# Refining a minibinder against an HTH merR-type domain-containing protein

Our target is an HTH merR-type domain-containing protein from Paenibacillus.

Target sequence: MLSYILDGAASLLGLTPLELKQYLQDGDSIRHIAEHQGFSAAQFSEQLLEHISMTLKEAQTSGQITQRRHEDDLQLARQQIERLVDIHEDQEF

Starting binder: SKFVKKLVEERKEKALKKAEQLPDPEKREEALYQAEQIAEFLNFLAEVNPEKAGKIVEEMFDEFYEKFFGN

Every structure and binding outcome here comes from computation, and none has been measured.

## The central helix and its neighbours

Our first candidate, F41->T with E59->L, weakens predicted binding. The binder's F41 ring lies against target Q80, R83 and L84. Threonine hydrogen-bonds to Q80 but no longer reaches R83, while leucine at 59 gives up a salt bridge to that same arginine. Either loss could matter, and the starting design remains the running best.

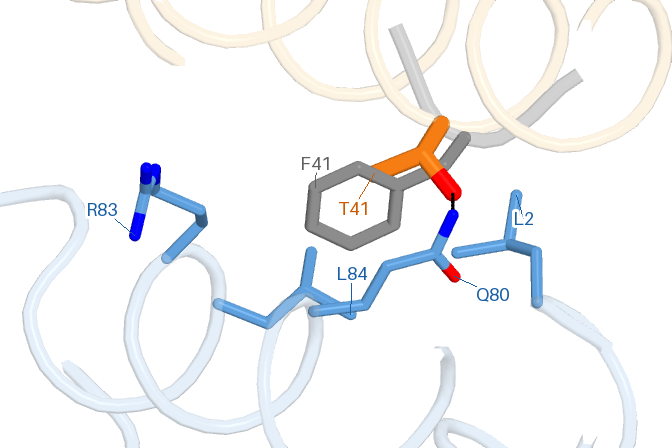
F41->T beside target Q80, R83 and L84, with the old side chain gray, the new one orange and target residues blue. Here and below, any dashes link polar atoms that lie close in one sampled model; only those that persist from model to model count as bonds in the text.

Next we examine E30->K, F41->Y and F44->L, and the prediction is a large loss relative to the running best. The mutations alter a salt bridge to target R69 and two aromatic contacts, including the binder's F44 among target L2, L6, K21 and L24. No reliable bound structure emerges, so we cannot assign blame.

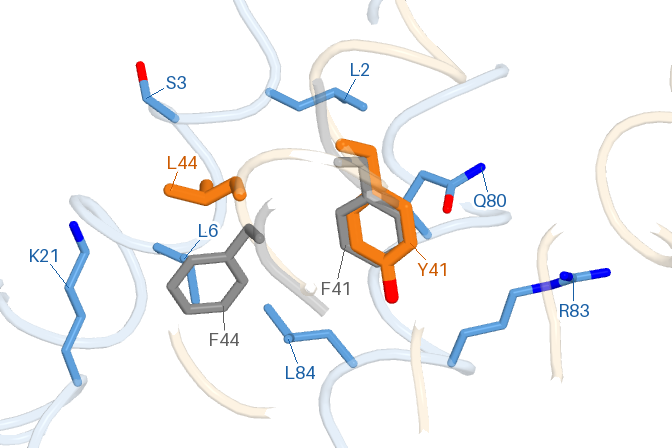
F44->L and F41->Y with target L2, L6, K21, Q80, R83 and L84.

For E40->F, F41->Y and I56->T, computed affinity declines sharply. The binder shifts: its new F40 takes over target Q80 and L84, Y41 moves to target I87, and T56 lets go of target R83. Salt bridges to target R68 and R69 disappear too. Perhaps the added bulk cannot fit the original arrangement.

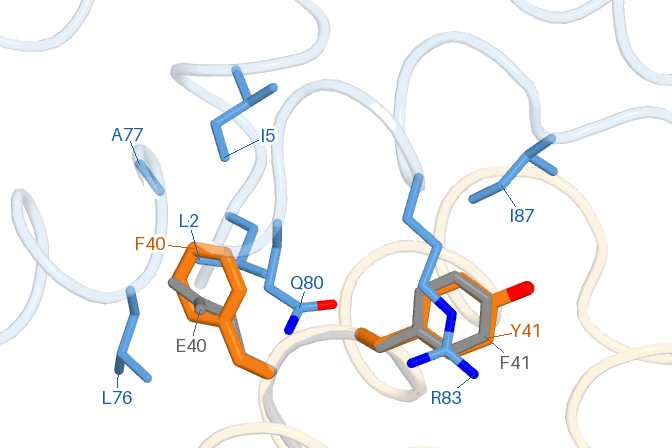
F41->Y and E40->F near target L2, Q80, R83 and I87, with the old binder overlaid on the new pose.

Carrying L45->S, the binder is expected to be no different from the running best. Serine largely loses leucine's contact with target I87, but the binder's V48 now meets target I87 and H88, which may compensate. We keep the leucine, since ties are not carried forward.

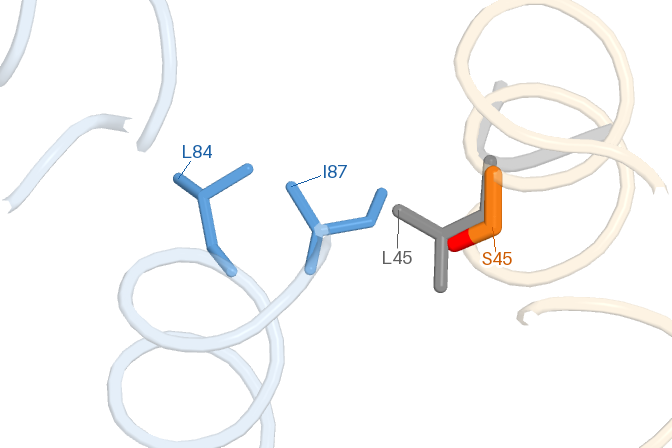
L45->S beside target L84 and I87.

Together, Q37->M, F41->L and K52->W greatly weaken predicted binding. Methionine cannot donate glutamine's hydrogen bond to the backbone of target M1, leucine removes the ring at 41, and tryptophan adds bulk where lysine met target I87. The binder cannot be placed with confidence, so these remain possible causes.

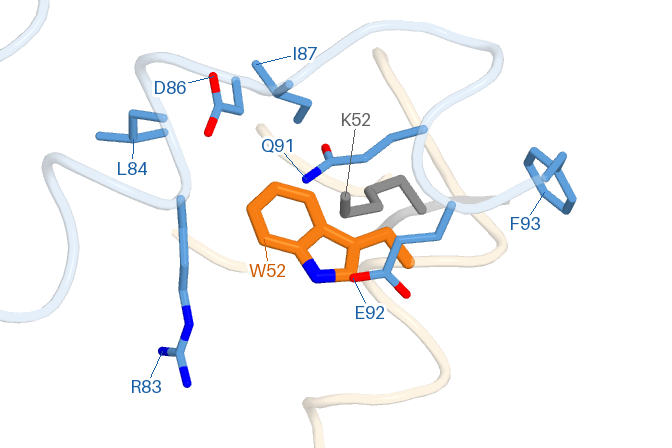
K52->W with target R83, D86, I87 and E92.

When we examine N49->E with E59->K, the modelled result is parity with the running best. In the binder's loop, glutamate trades a hydrogen bond to the backbone of target I87 for one to that of H88. Lysine at 59 loses the salt bridge to target R83, possibly offset by new contacts from the binder's V48.

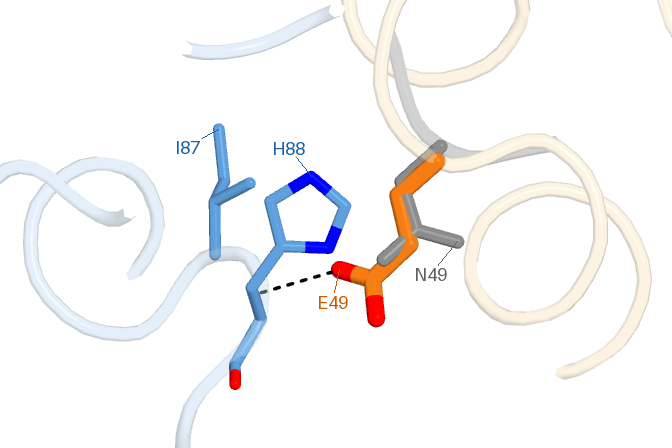
N49->E beside target I87 and H88.

With E30->Y and F44->V, predicted affinity falls far below the running best. Tyrosine removes the charge that paired with target R69, and valine is probably too short to span the leucine-rich patch that phenylalanine covered. We have no dependable structure to check that inference.

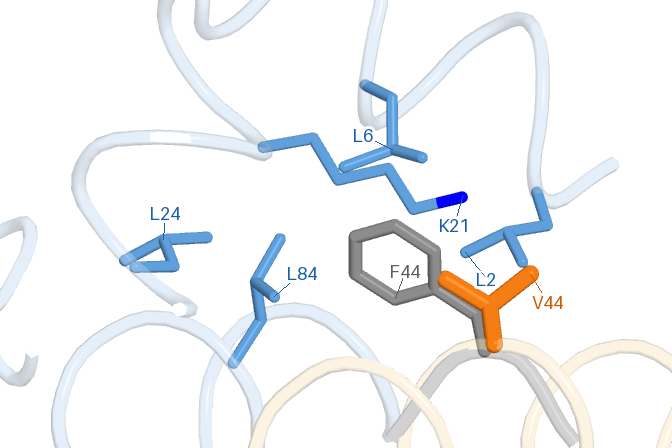
F44->V among target L2, L6, K21, L24 and L84.

## Along the target helix from R68 to R83

A binder carrying Q34->M and E40->A is predicted to bind much like the running best. Methionine rests against target D72, which glutamine only grazed, while alanine nearly loses touch with target L2. The binder's E26 also loses its salt bridge to target R68, so gains and losses may cancel.

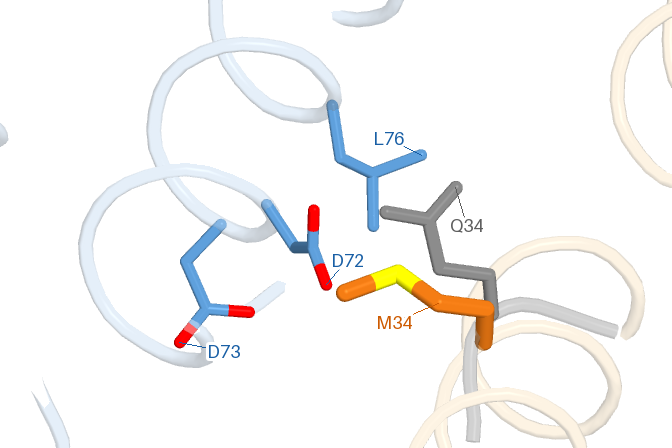
Q34->M near target D72, D73 and L76.

Combining E26->Q, I56->F and M60->L has essentially no effect on modelled binding. Glutamine still touches target R68, and the binder's E30 takes over that salt bridge, leaving target R69. Both new hydrophobic side chains lean on target R83 as their predecessors did, suggesting some freedom of shape there.

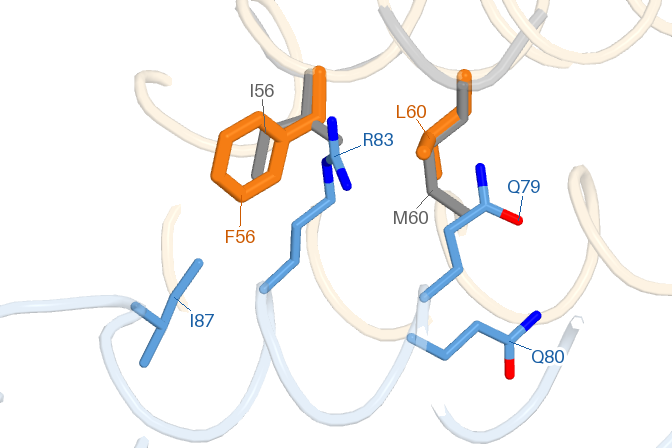
I56->F and M60->L with target Q79, Q80, R83 and I87.

Now we look at E63->D alone, and the prediction is again a tie. Aspartate keeps the charge but is one carbon shorter, and the salt bridge to target R83 goes. That bridge seems dispensable, perhaps because the binder's E59 also pairs with this arginine.

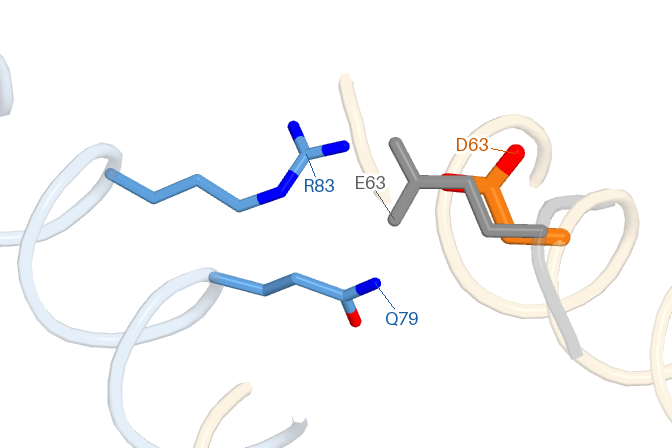
E63->D beside target Q79 and R83.

For Y33->R, E40->M and I56->E, computed affinity stays level with the running best. Arginine turns tyrosine's hydrogen bond to target D73 into a salt bridge, but brings positive charge close to target R69. The binder's E56 pairs with target R83 in place of E59, and methionine only brushes target L2. These look like even exchanges.

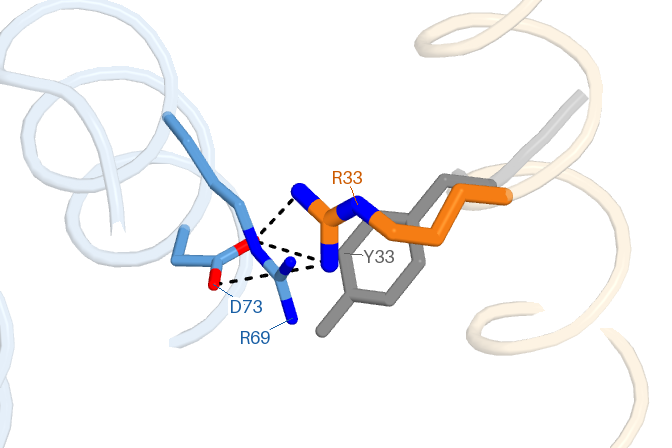
Y33->R with target R69 and D73.

With Q34->W and L45->Y, the candidate is predicted to be a stronger binder than the running best. Where glutamine hardly reached target D72, tryptophan hydrogen-bonds to it and spreads across D72, Q75, L76 and Q79. Tyrosine keeps leucine's contact with target I87 and adds R83. Broad rings plausibly cover this helix better, though we cannot divide the credit. Both mutations enter the new running best.

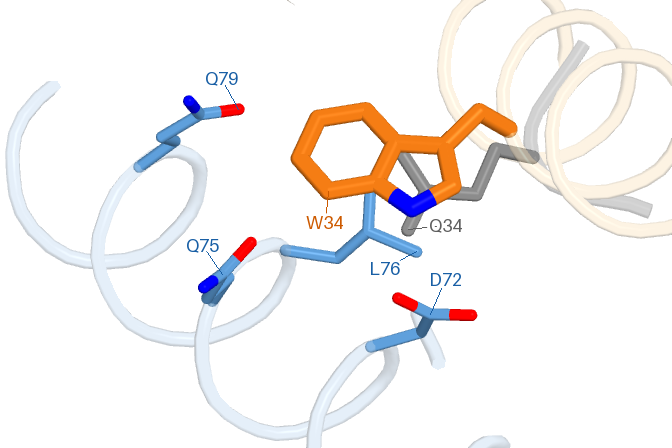
Q34->W against target D72, Q75, L76 and Q79.

## The hydrophobic patch and the polar contacts

On that background, E30->P, F44->E and E47->F severely weaken predicted binding. The binder's F44 covered target L2, L6, K21, L24 and L84, whereas glutamate keeps only L2 and a salt bridge to K21. Phenylalanine at 47 exchanges a bridge to target K21 for contact with Q25. Proline loses the bridge to target R68 and may strain the binder's helix. Uncovering the leucines is one likely cost among several.

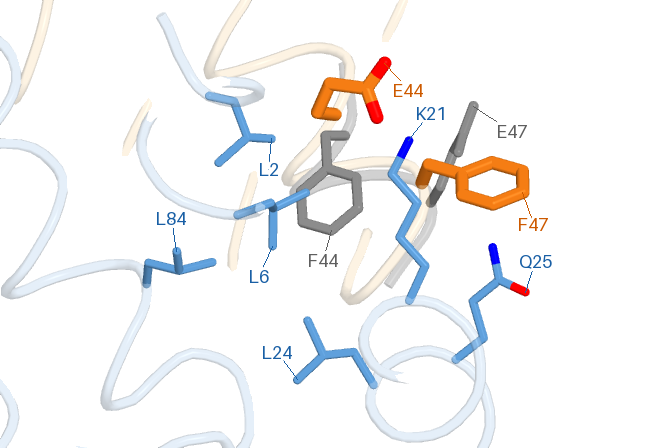
F44->E and E47->F with target L2, L6, K21, L24, Q25 and L84.

We turn to Q37->F with N49->T, and find a large computed loss. Both original amides hydrogen-bond to the target backbone, at M1 and I87 respectively. Their replacements touch those residues without the bonds, and the binder's F41 leaves target R83 and L84. The amides may therefore help hold the binder in register.

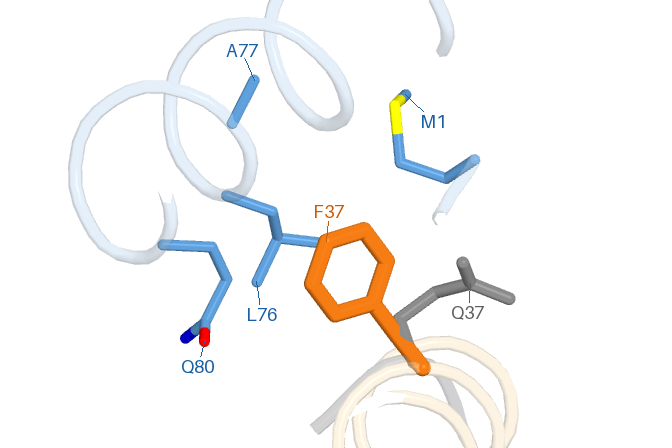
Q37->F near target M1, L76, A77 and Q80.

For E30->R alone, predicted affinity improves on the running best. Glutamate paired with target R68 but sat near the negative D72. Arginine reverses this, pairing with D72 while lying against the positive R68. Satisfying D72 appears the better bargain, even though the binder's E47 loses its bridge to target K21. We carry this mutation forward.

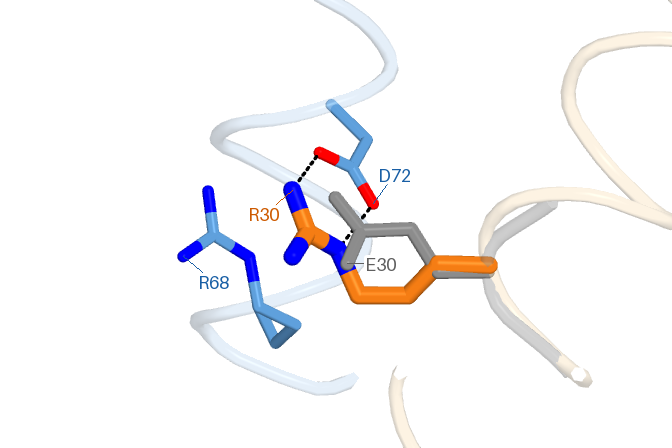
E30->R beside target R68 and D72.

Introducing W34->M, E40->L and E63->D weakens modelled binding. Of target D72, Q75 and L76, methionine retains only L76. Leucine scarcely reaches target L2, and aspartate drops the bridge to target R83. Since E63->D was neutral earlier and other candidates tolerate losing the L2 contact, the missing tryptophan is our main suspect, though it is not isolated.

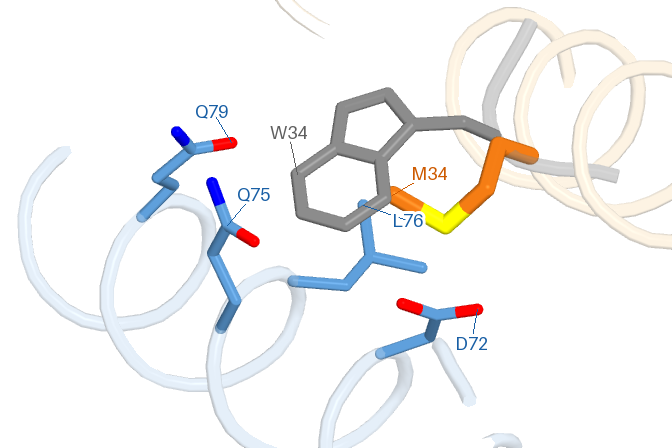
W34->M with target D72, Q75, L76 and Q79.

## Around target L2, K21 and the H88 loop

Examining E40->D, we find predicted parity with the running best. The shorter acid withdraws from target L2, while the binder's E47 regains its bridge to target K21. The contact at 40 seems to contribute little, and glutamate stays.

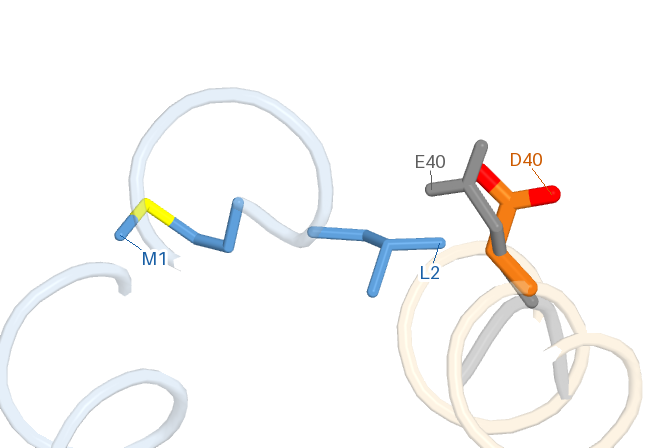
E40->D beside target M1 and L2.

For E47->D, N49->H and I56->M, computed affinity rises above the running best. Aspartate forms a salt bridge to target K21, where glutamate had no lasting contact. Histidine gives up asparagine's backbone hydrogen bond but lies against target I87 and H88, while the binder's V48 gains a backbone hydrogen bond to H88. Methionine meets target R83, as isoleucine did. The gain belongs to the trio, and we keep all three.

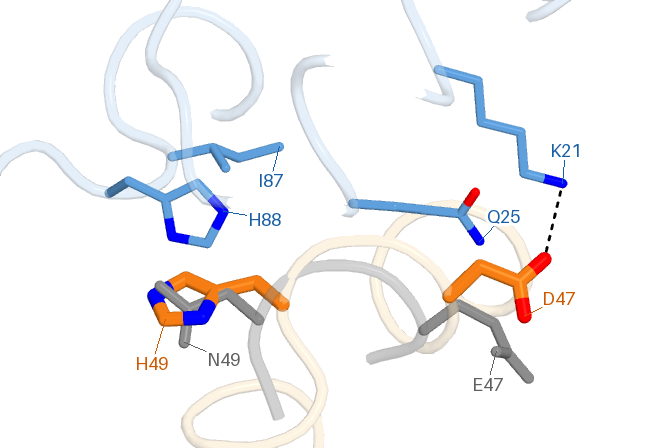
N49->H and E47->D with target K21, Q25, I87 and H88.

## The interface as a whole

The overall best carries E30->R, Q34->W, L45->Y, E47->D, N49->H and I56->M. It is predicted to bind far better than the start, with a confidently modelled interface.

Final binder: SKFVKKLVEERKEKALKKAEQLPDPEKRERALYWAEQIAEFLNFYADVHPEKAGKMVEEMFDEFYEKFFGN

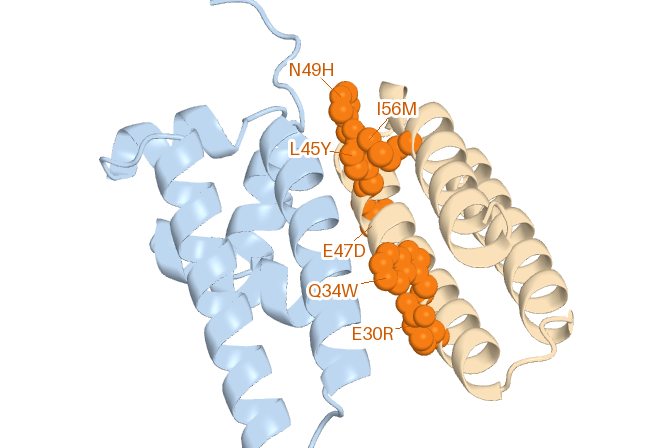
The final complex, with the target pale blue, the binder pale orange and side chains that differ from the start as orange spheres.

So what does this target want? The predictions favor an aromatic face on the binder's central helix: F44 on the patch around target L2, L6 and L24, F41 against target Q80 and R83, and the jointly introduced W34 and Y45 against target L76 and I87 respectively.

Around that face, they favor arginine at binder position 30 for target D72, and glutamine at 37 for the backbone of target M1. They also favor, as a set, aspartate at 47 for target K21, histidine at 49 against target I87 and H88, and methionine at 56 against target R83. Binder positions 40, 56 and 63 tolerate some variety.

They argue against replacing the binder's F41, F44 or Q37. Every candidate that does so loses predicted affinity, although each carries other mutations too. And an individual salt bridge should not be overvalued, since several come and go here with little computed effect.